Client: The target is the flagellar secretion chaperone FliS from Burkholderiaceae: MYAAHRAIGAYAQVGVETSVVDASPHRLIAMLFEAARAAISLASAAMQRGDVLVRLRAFDKVISIIGQGLQASLDRERGGEIATQLDTLYDYMLRRLLLANATNDAAILEEVDRLLAPLQEAWSEIGKPGVVAGHLSVVS

The starting antibody Fv, numbered sequentially along each chain, is: VH: EVQLLESGGGLVQPGGSLRLSCAASGFTFSKYNMSWVRQAPGKGLEWVSAIYSSGGSTYYADSVKGRFTISRDNSKNTLYLQMNSLRAEDTAVYYCAKYSSSLFYWGQGTLVTVSS VL: DIQMTQSPSSLSASVGDRVTITCRASQSIVIYLNWYQQKPGKAPKLLIYAAFFRASGVPSRFSGSGSGTDFTLTISSLQPEDFATYYCQQTYNLKHFTFGQGTKVEIK

Predicted complex (target, then binder):
């Protein structure tokens, strides 16, 4: 459950793409998932080749997208139990990312990417015609 | 709309062979992992095999390893299960499933009976 | 192998009851747990994936919760069409899925 005005603000704050002006709130959240997973891929590649500067920048980006983008966009008042569960899951991801960065551990980075996959999949499902997904939505 | 239609089931003697097919439509077949799951009469669900979209890696339950072969033909949007050295305990409804991470879609199933 | 244990194996309930089914994994599976409904002679129907997301077309009376090793499927107000067998499935090990033994929900 995400609030439309918070999704727009959060997307702009994390600065992930130039096409955001015309995107729907649903598309903005979809783009945050895409950007988070892309940043994880970049961080993983940088770790493998020992590129510390790129790694640190990629970690900062994925942490910002998850915390300031996805988690900050949650509407806890209207989202009910699912928003609480997502909030807890995002807190877990952020703690794991901090550990992965501190220990240079690619396996933890892969764990976070794998957790984003079903969230992204669920979000994509509510964008399809005829889908009624009351527990996942953008609240405007 | 995702549709998965299994076929090729039937009666076969112990030691025999059978090839199941699953015709897929309503999605880009080559982008998804596929799996076979079976259910013996009156029993629960048992995973049998999976084939990944990326790299085509295959995986099998210990109970069928070496006897069953999963394959796919992306040009025909079809998943296959070649079953050799069939045993009475292989008697089940066999379901085709599509997945990418956690979201699974299932077919209607095809019955395989292994009996003298 | 990751063993999945459902509780109870069966239960009797009346229309309108709140029904709770649990599933326990032999090791942490994080959130990688699906719930299915199956009626006699029919294919399993996905209800919940990744512990708490409802599949398309699943009524809001169905909800999932939990993480780690302990998971719950809740039906907030049982309807006549909900009498069925329910299965959990771990998808944590993408190379070897396993299912719970099932929970049969019967009319009281």
């Amino acid at each position: 459950m995400y609030a439309a005005h918070r999704a727009i603000g959060a997307y702009a704050q994390v600065g992930v793409e130039t096409s955001v002006v015309d995107a729907s709130p649903h598309r903005l959240i979809a783009m945050l998932f895409e950007a988070a997973r892309a940043a994880i891929s970049l961080a993983s590649a940088a770790m493998q080749r020992g590129d510390v500067l790129v790694r640190l920048r990629a970690f900062d980006k994925v942490i910002s997208i998850i915390g300031q983008g996805l988690q900050a966009s949650l509407d806890r008042e209207r989202g009910g139990e699912i928003a609480t569960q997502l909030d807890t899951l995002y807190d877990y991801m952020l703690r794991r990312l901090l550990l992965a960065n501190a220990t240079n551990d690619a396996a933890i980075l892969e764990e976070v990417d794998r957790l984003l996959a079903p969230l992204q999949e669920a979000w994509s499902e509510i964008g399809k015609p005829g889908v009624v997904a009351g527990h996942l939505s953008v609240v405007s | 709309e995702v549709q998965l239609l299994e076929s090729g089931g039937g009666l076969v003697q112990p030691g025999g062979s059978l090839r199941l097919s699953c015709a897929a439509s309503g999605f880009t077949f080559s982008k998804y992992n596929m799996s076979w799951v079976r259910q013996a009469p009156g029993k629960g669900l048992e995973w049998v095999s999976a084939i990944y979209s990326s790299g085509g890696s295959t995986y099998y339950a210990d109970s069928v390893k070496g006897r069953f072969t999963i394959s796919r033909d992306n040009s025909k949007n079809t998943l296959y299960l070649q079953m050799n050295s069939l045993r009475a305990e292989d008697t089940a409804v066999y379901y085709c499933a599509k997945y990418s991470s956690s979201l699974f879609y299932w077919g209607q199933g095809t019955l395989v009976t292994v009996s003298s | 192998d990751i063993q999945m244990t459902q509780s109870p194996s069966s239960l009797s309930a009346s229309v309108g009851d709140r029904v709770t089914i649990t599933c326990r994994a032999s090791q942490s599976i994080v959130i990688y747990l699906n719930w299915y409904q199956q009626k006699p002679g029919k294919a399993p129907k996905l209800l919940i994936y990744a512990a708490f997301f409802r599949a398309s077309g699943v009524p809001s009376r169905f909800s999932g919760s939990g993480s780690g090793t302990d998971f719950t499927l809740t039906i907030s107000s049982l309807q006549p069409e909900d009498f069925a067998t329910y299965y959990c499935q771990q998808t944590y090990n993408l190379k070897h899925f396993t299912f719970g033994q099932g929970t049969k929900v019967e009319i009281k």

Where does it sit?

Consultant: On a mostly helical surface. Heavy CDR-H3 meets target Glu121 and Glu125, while the light chain covers Arg114, a hydrophobic stretch including Leu115, Pro118 and Ala122, and loop residue His135. All structures and binding changes here come from computation, not the lab.

Client: Heavy Ser102 and light Tyr92 hydrogen-bond through their backbones to target Glu121 and Arg114, respectively. How does complex formation fare with leucine in place of Ser102 and lysine in place of Tyr92?

Consultant: It is predicted to be strongly disfavoured, and no reliable pose emerges. Leucine may crowd the loop, or lysine may repel Arg114; this mutant cannot separate them.

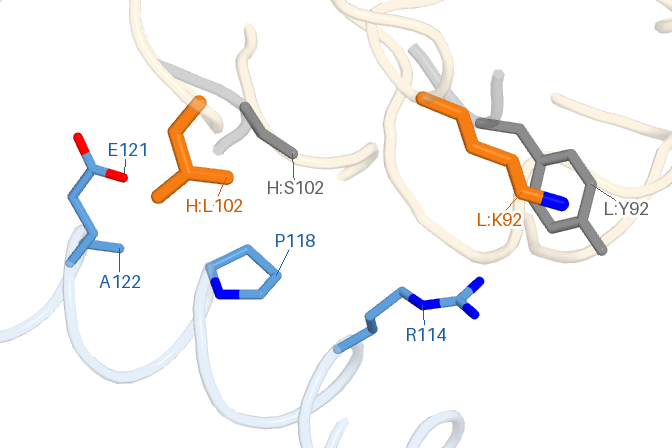
Heavy Leu102 and light Lys92 near target Arg114 and Glu121, with old side chains gray, new ones orange and target residues blue. Only one of the repeated predictions is pictured each time, with dashes for its possible hydrogen bonds; only those that persist from model to model count as bonds in the text.

Client: Heavy Leu103 lies against target Glu121 and Glu125, its backbone bonding to Glu121. With glycine in its place, is binding more or less avid?

Consultant: Less avid, the prediction suggests. Gly103 makes no lasting contact, and heavy Ser100, Ser102 and Tyr105 lose their hydrogen bonds to the glutamates. Glycine's flexibility probably loosens the loop.

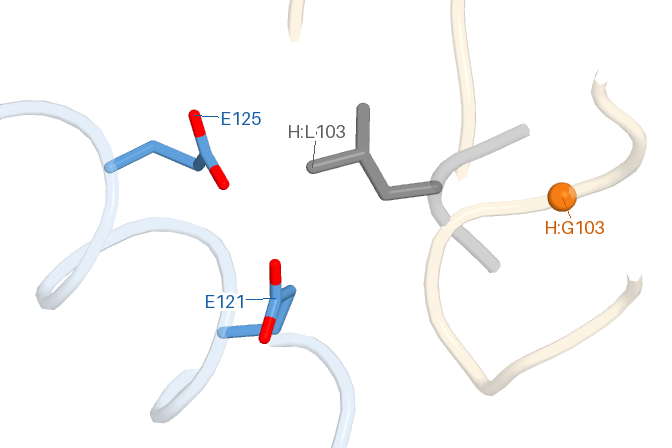
Glycine in place of heavy Leu103, with target Glu121 and Glu125.

Client: Light Arg54 rests on target His135 and hydrogen-bonds to it. Does leucine in its place, together with glycine in place of heavy Leu103, reduce affinity?

Consultant: Yes, predicted affinity falls below the baseline. Leu54 merely grazes target Gly134, and the same heavy-chain bonds disappear. Glycine alone already costs something, so leucine's share is unclear.

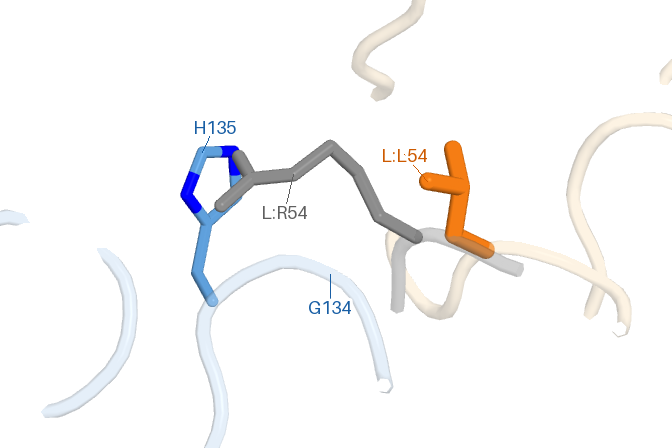
Leucine in place of light Arg54, with target Gly134 and His135.

Client: Heavy Ser101 hydrogen-bonds to target Glu121. Briefly: glycine in its place, again with leucine in place of light Arg54, and binding?

Consultant: Severely impaired in the model, with no trustworthy pose. Weakening the hold on Glu121 and His135 together may be too much, but neither replacement is isolated.

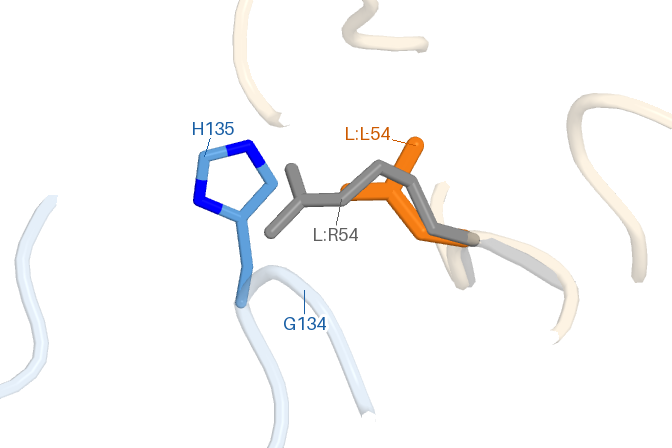
Leucine in place of light Arg54, beside target Gly134 and His135.

Client: Light Tyr32 packs against target Arg114 and Leu115 and hydrogen-bonds to their backbone. Is the mutant with phenylalanine in its place a stronger binder?

Consultant: Yes, it is predicted to be stronger, and it becomes the baseline. The ring keeps its packing and adds Pro118. Light Val30 reaches Leu115, and heavy Ser101 gains a backbone bond to Glu121. Dropping the hydroxyl presumably lets the ring settle better on this largely nonpolar patch.

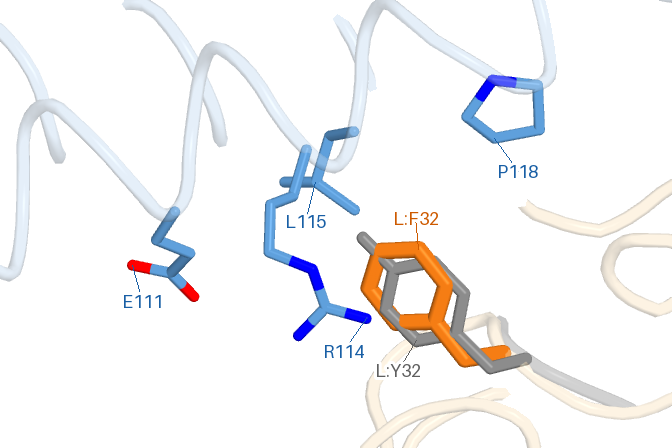
Phenylalanine in place of light Tyr32, with target Arg114, Leu115 and Pro118.

Client: Say we put proline in place of heavy Ser101, whose backbone now bonds to target Glu121. Gain, loss or no real change?

Consultant: A predicted loss. Pro101 has no stable contact, and heavy Ser102 and Leu103 also lose their backbone bonds to Glu121. Proline lacks an amide hydrogen and restricts the backbone, which likely spoils the loop's fit around the carboxylate.

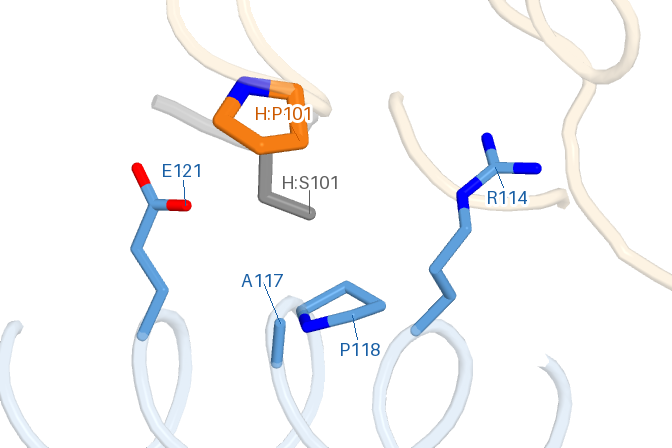
Proline in place of heavy Ser101, with target Ala117 and Glu121.

Client: Light Thr91 makes a backbone hydrogen bond to target Arg114. What does glutamate in its place do to complex formation?

Consultant: It is computed to be heavily disfavoured. The Arg114 bond survives, but no salt bridge forms. Heavy Ser100 and Ser102 let go of Glu121, and Ser101 trades its backbone bond for a side-chain one. The new charge may disturb CDR-H3 indirectly, though the contacts don't explain so large a drop.

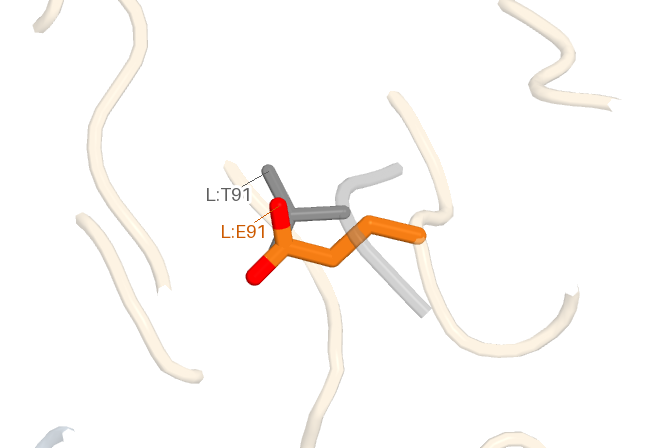
Glutamate in place of light Thr91, with no target residue near enough to draw.

Client: Heavy Leu103 touches target Glu121 and Glu125, and light Arg54 holds His135. More or less avid with serine in place of Leu103 and lysine in place of Arg54?

Consultant: Apparently neither; modelled binding is about the same, so the baseline stays. Both positions lose contact, and heavy serines 100 to 102 lose bonds to Glu121. Light Tyr49 may compensate, gaining packing on Pro118 and Glu121 and a bond to Ala122's backbone.

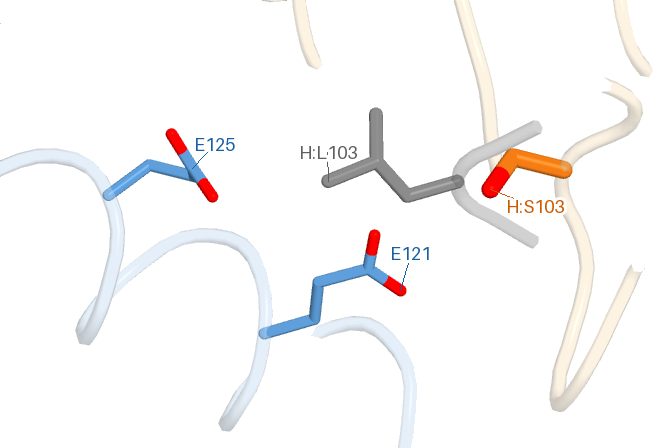
Serine in place of heavy Leu103, with target Glu121 and Glu125.

Client: Heavy Phe104 has no regular target contact, and light Leu94 just brushes target Arg114. Do tryptophan in place of Phe104 and arginine in place of Leu94 reduce affinity?

Consultant: No, they raise predicted affinity, and both enter the baseline. Trp104 still stays off the target, Arg94 packs against Arg114 despite their like charges, and heavy Ser101 gains Ala117. Arginines can stack, and tryptophan might brace CDR-H3, but neither can be credited alone.

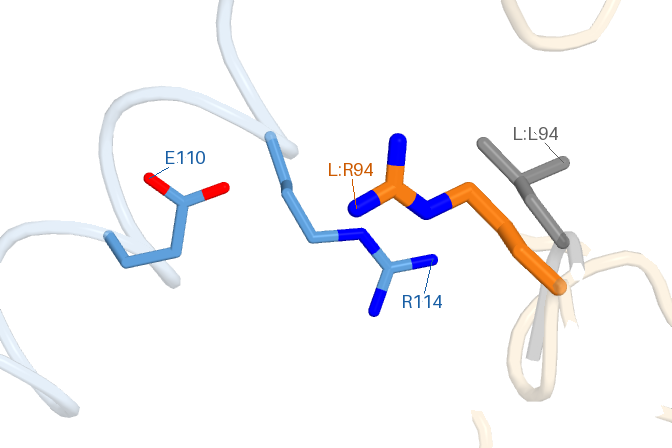
Arginine in place of light Leu94, with target Glu110 and Arg114.

Client: Light Phe53 covers target Leu119, Ala122 and Leu136, while heavy Ser101 touches Ala117 and Glu121. Briefly: isoleucine in place of Phe53, proline in place of Ser101, and binding?

Consultant: The pair is expected to impair it. Ile53 retains only Ala122, probably being too short to span the patch. Pro101 keeps Ala117, but the loop's backbone bonds to Glu121 vanish again. Proline was unfavourable by itself, so isoleucine's cost is uncertain.

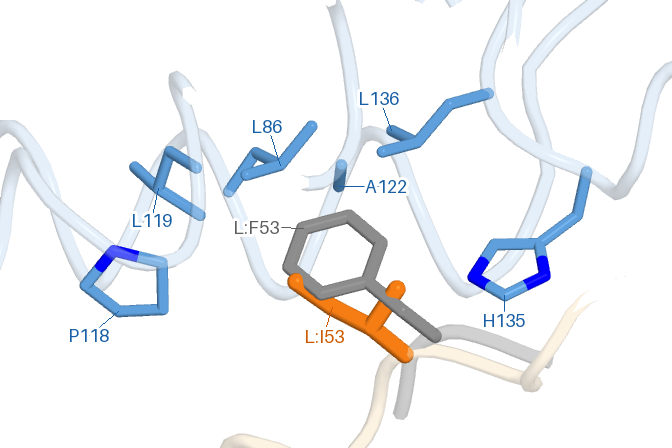
Isoleucine in place of light Phe53, with target Leu119, Ala122 and Leu136.

Client: Heavy Leu103 contacts target Glu121 and Glu125, and light Tyr92's backbone bonds to Arg114. Is a mutant with lysine in place of Leu103 and glutamate in place of Tyr92 stronger?

Consultant: No, it is predicted to bind about as well, and the baseline stands. Lys103 forms salt bridges with both glutamates, and Glu92 adds one with Arg114. However, heavy Ser100 and Ser101 lose bonds to Glu121, so the new pairings may simply offset those losses.

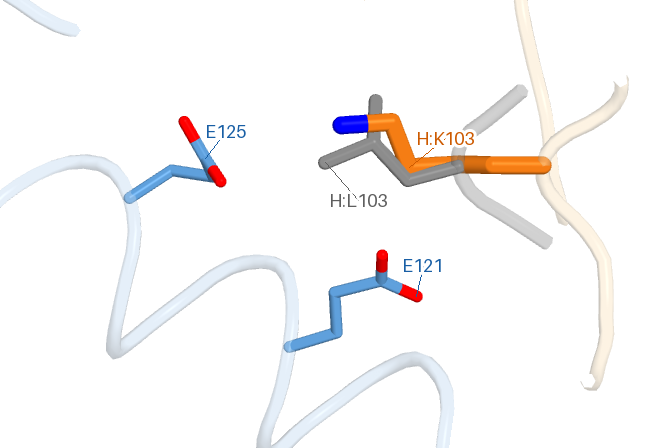
Lysine in place of heavy Leu103, with target Glu121 and Glu125.

Client: Heavy Tyr105 now only skims target Glu125 and Lys128. Say we put methionine in its place: gain, loss or no real change?

Consultant: No real change in the prediction, so tyrosine stays. Met105 makes no persistent contact, suggesting this edge position contributes little.

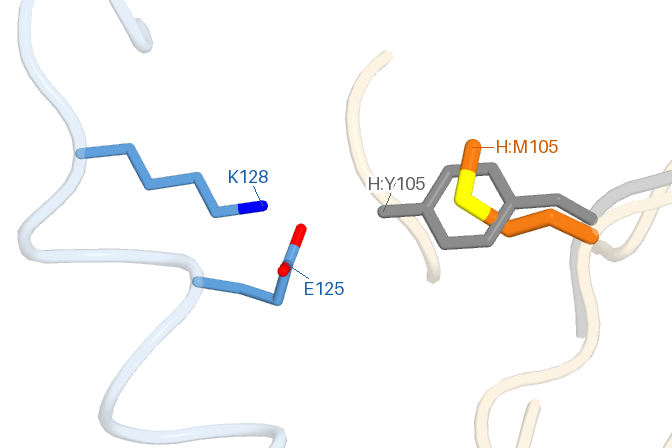
Methionine in place of heavy Tyr105, with target Glu125 and Lys128.

Client: Light Phe32 sits on target Arg114, Leu115 and Pro118, and light Arg94 on Arg114. What happens to complex formation with glutamate in place of Phe32 and threonine in place of Arg94?

Consultant: It is predicted to be sharply disfavoured. Glu32 hardly reaches Arg114 and Leu115, and Thr94 loses contact. Light Ile31 slips off Leu115, and light Tyr92 loses its Arg114 bond. A carboxylate probably suits this patch poorly, although threonine may share the blame.

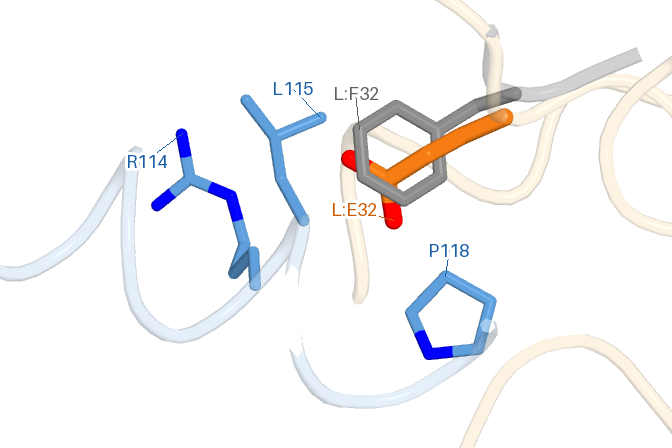
Glutamate in place of light Phe32, with target Arg114, Leu115 and Pro118.

Client: Light framework residue Tyr49 packs against target Ala122. More or less avid with phenylalanine in its place?

Consultant: Apparently neither; computed binding is about level, and tyrosine stays. Phe49 keeps the Ala122 contact, so the hydroxyl seems dispensable here.

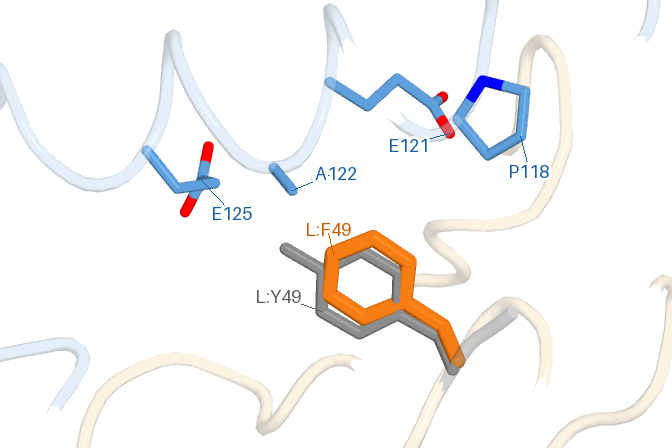
Phenylalanine in place of light Tyr49, with target Ala122 and its neighbours.

Client: Which design is best overall?

Consultant: The one carrying light Phe32, light Arg94 and heavy Trp104. It is predicted to bind better than the start, with a confidently modelled interface: VH: EVQLLESGGGLVQPGGSLRLSCAASGFTFSKYNMSWVRQAPGKGLEWVSAIYSSGGSTYYADSVKGRFTISRDNSKNTLYLQMNSLRAEDTAVYYCAKYSSSLWYWGQGTLVTVSS VL: DIQMTQSPSSLSASVGDRVTITCRASQSIVIFLNWYQQKPGKAPKLLIYAAFFRASGVPSRFSGSGSGTDFTLTISSLQPEDFATYYCQQTYNRKHFTFGQGTKVEIK

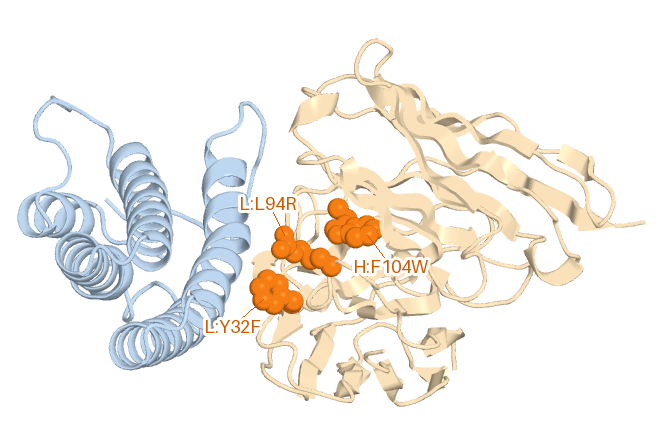
The final complex, target pale blue and binder pale orange, with side chains that differ from the start as orange spheres.

Client: What does this target want from a binder?

Consultant: The predictions favour nonpolar coverage of its helices. Light 32 does best as phenylalanine, over Arg114, Leu115 and Pro118, supported by light Val30 and Ile31. Light Phe52 covers Ile82, Gln85 and Leu86, light Phe53 covers Leu119, Ala122 and Leu136, and either ring tried serves at light 49.

They also favour heavy serines 100 to 102 hydrogen-bonding to Glu121, with leucine at heavy 103; serine or lysine there breaks even when paired with another replacement. Light Arg94, at Arg114, and heavy Trp104 are supported only as a pair. Light Arg54 holds His135 but is not always essential.

They argue against proline at heavy 101, glycine at heavy 103, glutamate at light 91 and, less cleanly, glutamate at light 32. Extra salt bridges bring no predicted gain in the mutant that forms them, so preserve the packing and the CDR-H3 hydrogen bonds first.